User: The target is an AlpA family phage regulatory protein from Janthinobacterium sp. FT14W.

Target sequence: MENKRMFKQKRHISTQTDYQSDELIFPQNETKKTTMPKHFQELIDAARENPNRGVLRAHPAAKKAGYAISTLWRDVKAGVFVKPIQISVRSVAWIEIEIDAILAAKTLMSRTNQKIDMKQFVELLSAPITHSDID

Starting nanobody, numbered sequentially: QVQLQESGGGSVQAGGSLRLSCVASGSISDNFFLDWYRQAPGKQRELVAGINILDFTNYGDFVKGRFTISRDNAKNTVYLQMDSLKPEDTAVYYCAAHDSDDDDIDDAYWGHGTQVTVSS

Predicted starting complex, target first:
Amino acid sequence: MENKRMFKQKRHISTQTDYQSDELIFPQNETKKTTMPKHFQELIDAARENPNRGVLRAHPAAKKAGYAISTLWRDVKAGVFVKPIQISVRSVAWIEIEIDAILAAKTLMSRTNQKIDMKQFVELLSAPITHSDID
Amino acid sequence: QVQLQESGGGSVQAGGSLRLSCVASGSISDNFFLDWYRQAPGKQRELVAGINILDFTNYGDFVKGRFTISRDNAKNTVYLQMDSLKPEDTAVYYCAAHDSDDDDIDDAYWGHGTQVTVSS
Repeated sequence: MENKRMFKQKRHISTQTDYQSDELIFPQNETKKTTMPKHFQELIDAARENPNRGVLRAHPAAKKAGYAISTLWRDVKAGVFVKPIQISVRSVAWIEIEIDAILAAKTLMSRTNQKIDMKQFVELLSAPITHSDID
Repeated sequence: QVQLQESGGGSVQAGGSLRLSCVASGSISDNFFLDWYRQAPGKQRELVAGINILDFTNYGDFVKGRFTISRDNAKNTVYLQMDSLKPEDTAVYYCAAHDSDDDDIDDAYWGHGTQVTVSS
């Protein structure tokens, strides 16, 4: 019984002319499917793999981010800052490591003069964990 | 200083509907939840529904899908649509505002309440 669980990570390669080689073996497809630059994707991966899931309430979260409270909520609403989780009937809190990842991304953008789609960064950062990583 | 003004209460027959409104004014932080509570005579005040600026919502168990809270952030107004009303929903309904980081209900701001009366 062959292992049919082949990762075709390499299939999503570039270039319209590459089909002949890639359809046979195509490892590059997976690297070409990401729209997030490598260093930013690494920030996402590190945060999602980090087991330290401590939380901060809104005022400490805003302080850590360097935000006024109104800025925190405005950016959450705009999708450029992570949404909080509900920790009780009357309260929400932010996962600290996710705040750290956003700050690292903003640092990288500023220091390298790059721009990324922060809505996409936040979406990838806070995406649900699926069973695909288990299988 | 936060001021809360409820409106929309009144009398209705069982099975009917009412829509309550609460306008908040003053120094409202974006970190506030706006809630509806109710209190029937001789009973403790109980949560009906709450909503924050991101539309995170919660409901008291007795609501069972009959009530819907919503918010107009531009007007600092929350609404409570109450459908399929029952006589046991008869109460004074209060609007409340509280800082999400402050777990002490005694620190909430309260409106004066609006009477809802549901006849059999």

Reply: Every structure and outcome here is a computer prediction, and none is a laboratory measurement.

User: What do L54M and D101N do together?

Reply: The binder's Leu54, in CDR2, rests against target Trp73, Val76 and Lys77, while Asp101, in CDR3, lies along Arg57, Ala58 and His59, hydrogen bonding to the latter two. Predicted affinity falls, and no reliable binding position emerges. Removing a negative charge near Arg57 may hurt, but either swap could be responsible.

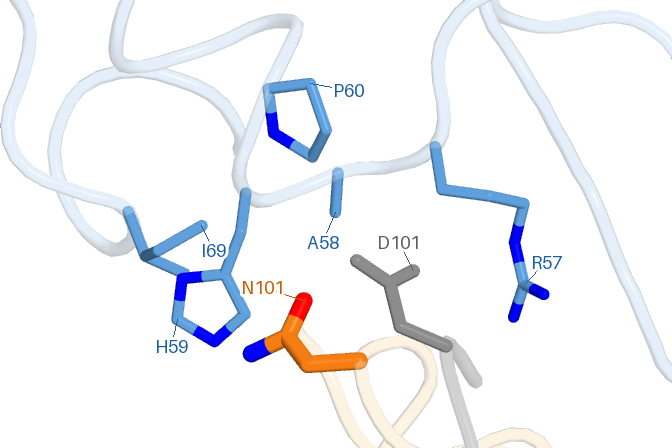
D101N near target Arg57, Ala58 and His59, with the old side chain gray, the new one orange and target residues blue. Dashes in these pictures mark polar contacts in a single prediction; the discussion ignores those that don't recur across predictions.

User: What about N31F?

Reply: Asn31, in CDR1, hydrogen bonds to target Trp73. The swap lowers predicted affinity and leaves the pose uncertain. Phenylalanine's ring cannot make that bond and may be too bulky here.

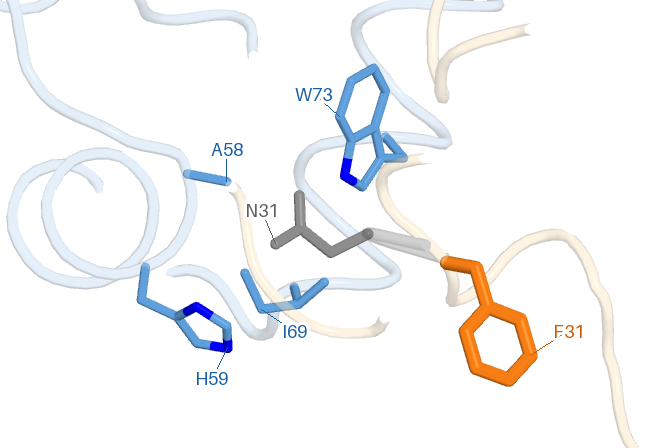
N31F, overlaid on the earlier pose, near target Ile69 and Trp73.

User: And D30L with F56L?

Reply: The binder's Asp30 touches target Trp73, and Phe56 sits against Pro84. Predicted affinity drops, with no dependable pose. Losing an aromatic ring against proline could matter, though the swaps cannot be separated.

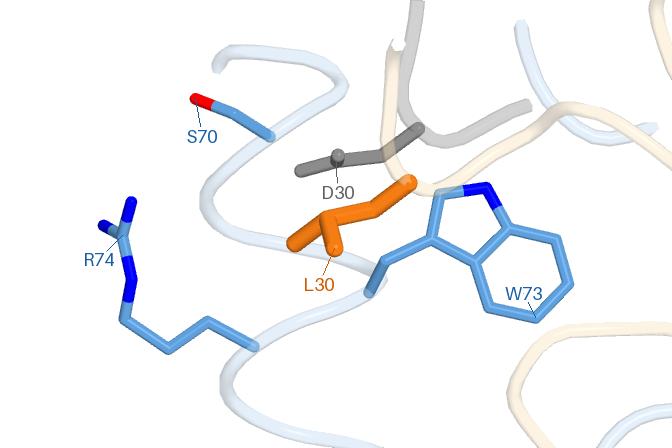
D30L beside target Ser70, Trp73 and Arg74.

User: How does H98Y with D103K fare?

Reply: In CDR3, His98 packs against and hydrogen bonds to target Arg90, and Asp103 forms a salt bridge with Arg57. This variant loses predicted affinity and cannot be placed reliably. Lysine plausibly turns the attraction to Arg57 into repulsion.

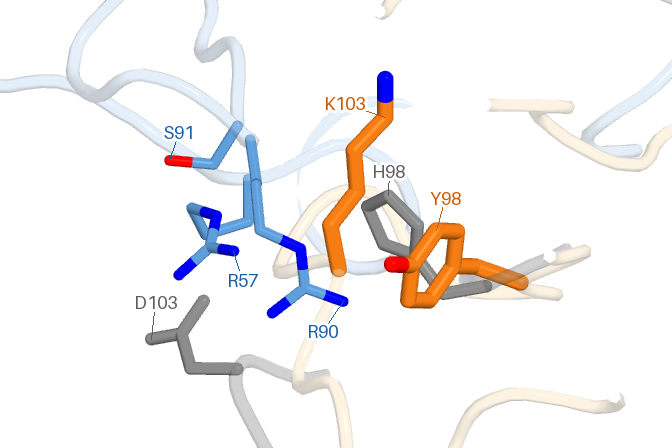
H98Y and D103K, overlaid on the earlier pose, near target Arg57 and Arg90.

User: What if the swaps are H98D and S100D?

Reply: His98 contacts target Arg90, and the backbone of the binder's Ser100 hydrogen bonds to Arg57. Predicted affinity falls, without a settled pose. Acids might seem suited to these arginines, but they could repel one another in an already acidic loop.

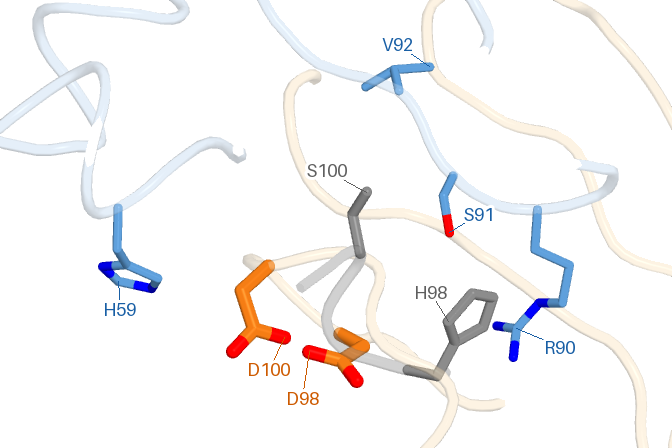
H98D and S100D near target His59, Arg90 and Ser91.

User: What happens with D101Y and D102R?

Reply: Asp101 lines target Arg57 to His59, while Asp102 only grazes Arg57. Predicted affinity declines, and the placement is doubtful. The pair removes negative charge near an arginine and adds bulk, either of which could disrupt binding.

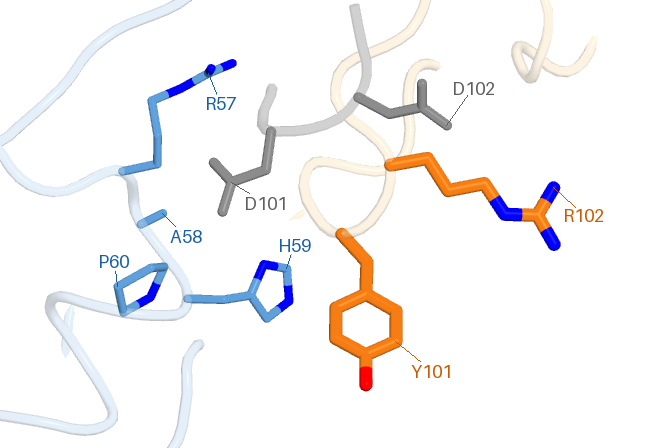
D101Y and D102R, overlaid on the earlier pose, near target Arg57 and His59.

User: And H98R with I105L?

Reply: His98 bonds to target Arg90, which the binder's Ile105 just brushes. Predicted affinity rises sharply, and this variant becomes the working design. Arg98 packs against Arg90 and hydrogen bonds to its backbone, while Leu105 still makes only slight contact. Binder Asp99 gains a bond to target His59 as Asp101 loses one, and Asp30 leaves Trp73. Arginine's reach to the backbone may outweigh the like charges, although neither swap is tested alone.

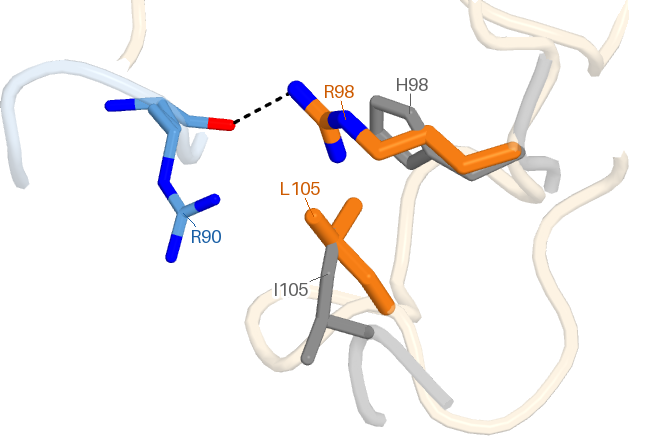
H98R and I105L beside target Arg90, with the old binder overlaid on the new pose.

User: What does I53P do to that working design?

Reply: Ile53, in CDR2, leans on target Trp73. Predicted affinity goes down. Proline keeps that contact and binder Leu54 reaches Pro84, but Phe33 loses Trp73 and Asp101 loses a salt bridge to Arg57. Proline's constrained backbone may shift how the binder sits.

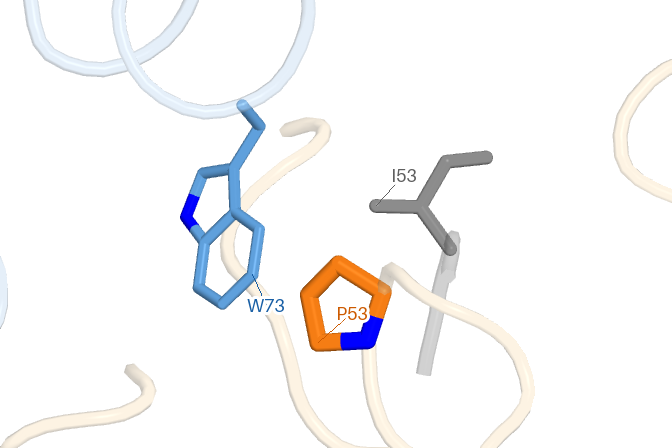
I53P next to target Trp73.

User: How about F56L with D104L?

Reply: The binder's Phe56 lies against target Lys83 and Pro84, whereas Asp104 has no consistent partner. Predicted affinity falls steeply, and no trustworthy pose remains. Both variants containing F56L lose ground, which points toward the ring, though each carries another swap.

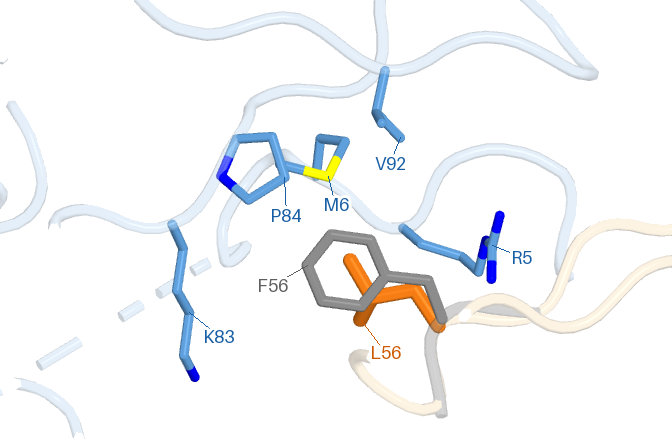
F56L, overlaid on the earlier pose, near target Lys83, Pro84 and Val92.

User: And N58V alone?

Reply: Asn58, in CDR2, touches target Val89 and hydrogen bonds to its backbone. Predicted affinity rises, so Val58 joins the working design. Valine itself only skims Gln86 and Val92. Elsewhere, binder Asn52 meets Trp73, Leu54 meets Arg74, and Asp55 forms a salt bridge with Lys77. Asn31 and Ile53 stop packing against Trp73, and Tyr37 loses a bond to Arg90. Releasing the Val89 bond may let CDR2 settle more favorably against the target helix.

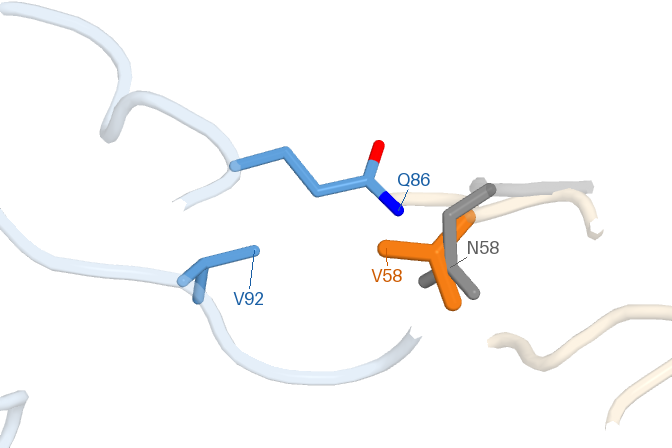
N58V near target Gln86 and Val92, with the old binder overlaid on the new pose.

User: What about I53P with L105I?

Reply: Ile53 now has no lasting target contact, and Leu105 rests on target Arg90. Predicted affinity is lower. Pro53 reaches Trp73, but Ile105 slips off Arg90. Binder Asn31 trades its bonds to His59 and Trp73 for packing on Trp73, and Asp30 leaves Ser70. New contacts, including binder Asp35's salt bridge to Arg90, apparently do not compensate.

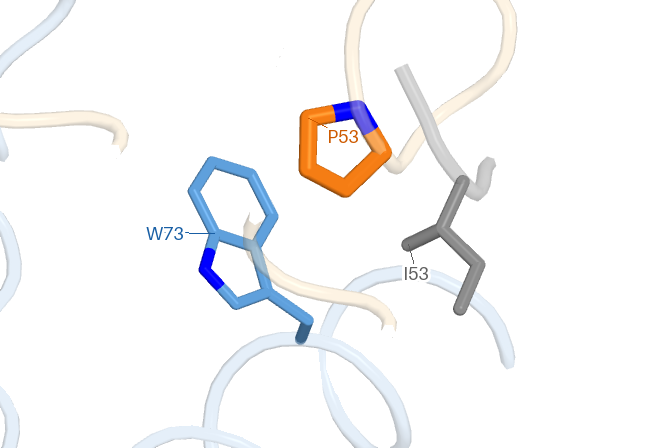
I53P beside target Trp73, with the old binder overlaid on the new pose.

User: And I53P with L54A?

Reply: Ile53 stays clear of the target, while Leu54 touches its Trp73, Arg74 and Lys77. Predicted affinity holds about level, and the working design stands. Pro53 makes no steady contact, and Ala54 keeps Trp73 and Lys77. Binder Phe33 gains Val92, while Phe56 loses Trp73. Leucine's bulk seems dispensable, though the swaps might offset each other.

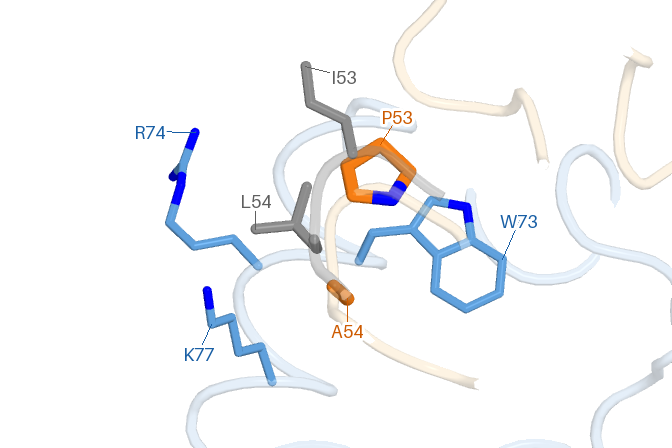
I53P and L54A near target Trp73, Arg74 and Lys77.

User: What comes of D101Y with L105F?

Reply: Asp101 hydrogen bonds to the backbone of target Ala58 and His59, and Leu105 contacts Arg90. There is a large fall in predicted affinity, with no credible pose. Tyrosine probably cannot replace the acid's backbone bonds, and Phe105 may add crowding.

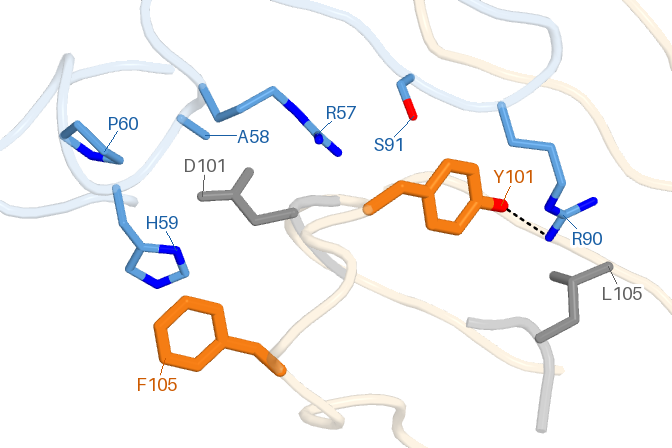
D101Y and L105F near target Ala58, His59 and Arg90.

User: What does I53G do?

Reply: Ile53 has no steady partner on the target. Predicted affinity falls. Glycine has none either, and binder Asp101 even gains a bond to His59, so the contacts do not explain this. Isoleucine may help hold the loop's shape.

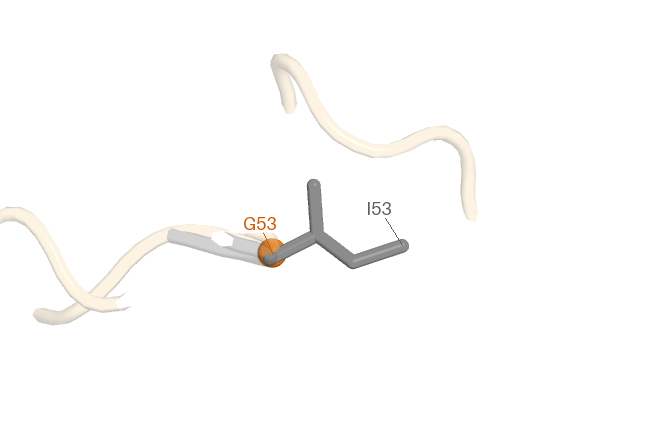
I53G, with no target residue close enough to be drawn.

User: And F56I?

Reply: Phe56 spans target Trp73, Lys83 and Pro84. With isoleucine, predicted affinity drops. Only the Trp73 contact survives, suggesting that the broad ring covers a surface that a smaller, branched side chain cannot.

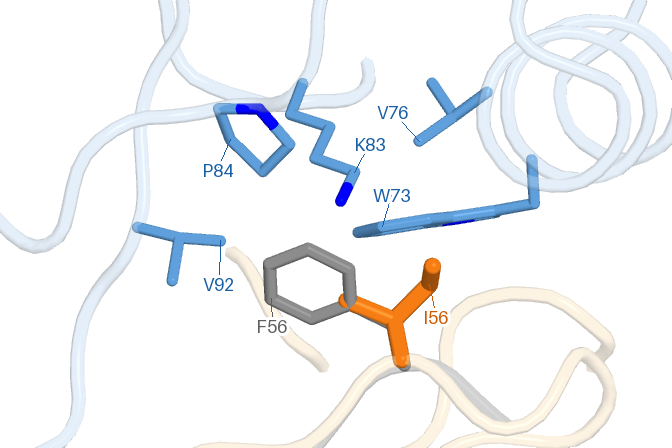
F56I among target Trp73, Lys83, Pro84 and Val92.

User: How does L54A with D101E fare?

Reply: Leu54 contacts target Trp73, Arg74 and Lys77, and Asp101 runs along Arg57 to His59. Predicted affinity rises, and both swaps enter the working design. Ala54 retains Trp73 and Lys77, while Glu101 keeps the backbone bonds and adds a bond to His59. Binder Phe33 and Phe56 gain Val92, Tyr37 bonds to Arg90 again, and Arg98's charge no longer crowds Arg90, although Asn31 loses its His59 bond. Glutamate's extra length may improve the fit, but the credit cannot be divided.

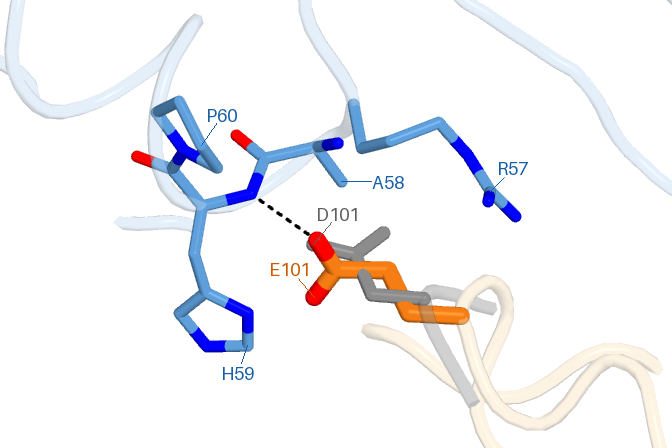
D101E beside target Arg57, Ala58 and His59.

User: What about F33Y with E101W?

Reply: Phe33, in CDR1, sits against target Trp73 and Val92, and Glu101 bonds to Ala58 and His59. Predicted affinity plunges, leaving the pose unresolved. Tryptophan likely disrupts the acid's bonding, and tyrosine's hydroxyl may suit the nonpolar patch poorly.

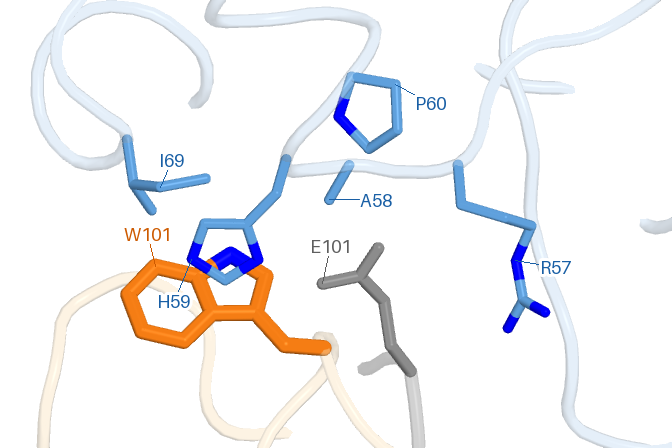
E101W, overlaid on the earlier pose, near target Arg57, Ala58 and His59.

User: Which design is best overall, and what does this target want?

Reply: The best carries L54A, N58V, H98R, D101E and I105L. Its modelled interface is confident, and its predicted affinity is far above the start.

Final sequence: QVQLQESGGGSVQAGGSLRLSCVASGSISDNFFLDWYRQAPGKQRELVAGINIADFTVYGDFVKGRFTISRDNAKNTVYLQMDSLKPEDTAVYYCAARDSEDDDLDDAYWGHGTQVTVSS

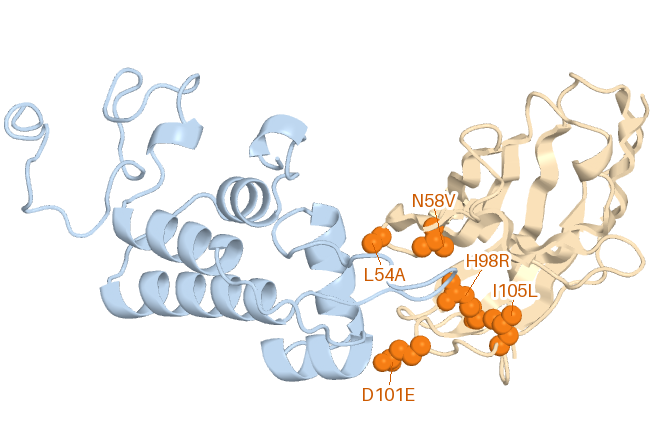
The whole final complex, with the target pale blue, the binder pale orange and the changed side chains as orange spheres.

The predictions favor an acid at binder position 101, glutamate in the best design, facing the backbone of target Ala58 and His59, with Asp103 pairing with Arg57. Around target Arg90, they favor Arg98 reaching the backbone and Leu105 packing alongside, supported by framework Tyr37 and Leu47.

Target Trp73 gathers the binder's polar Asn31 and Asn52 and aromatic Phe33 and Phe56, with Phe56 also covering Lys83, Pro84 and Val92. A small alanine suffices at 54, Asp55 pairs with target Lys77, and valine is preferred to asparagine at 58.

The single swaps argue against phenylalanine at 31, proline or glycine at 53, and isoleucine at 56. Paired swaps suggest, less firmly, avoiding neutral or aromatic residues at 101 and positive charges at 102 or 103, near target Arg57.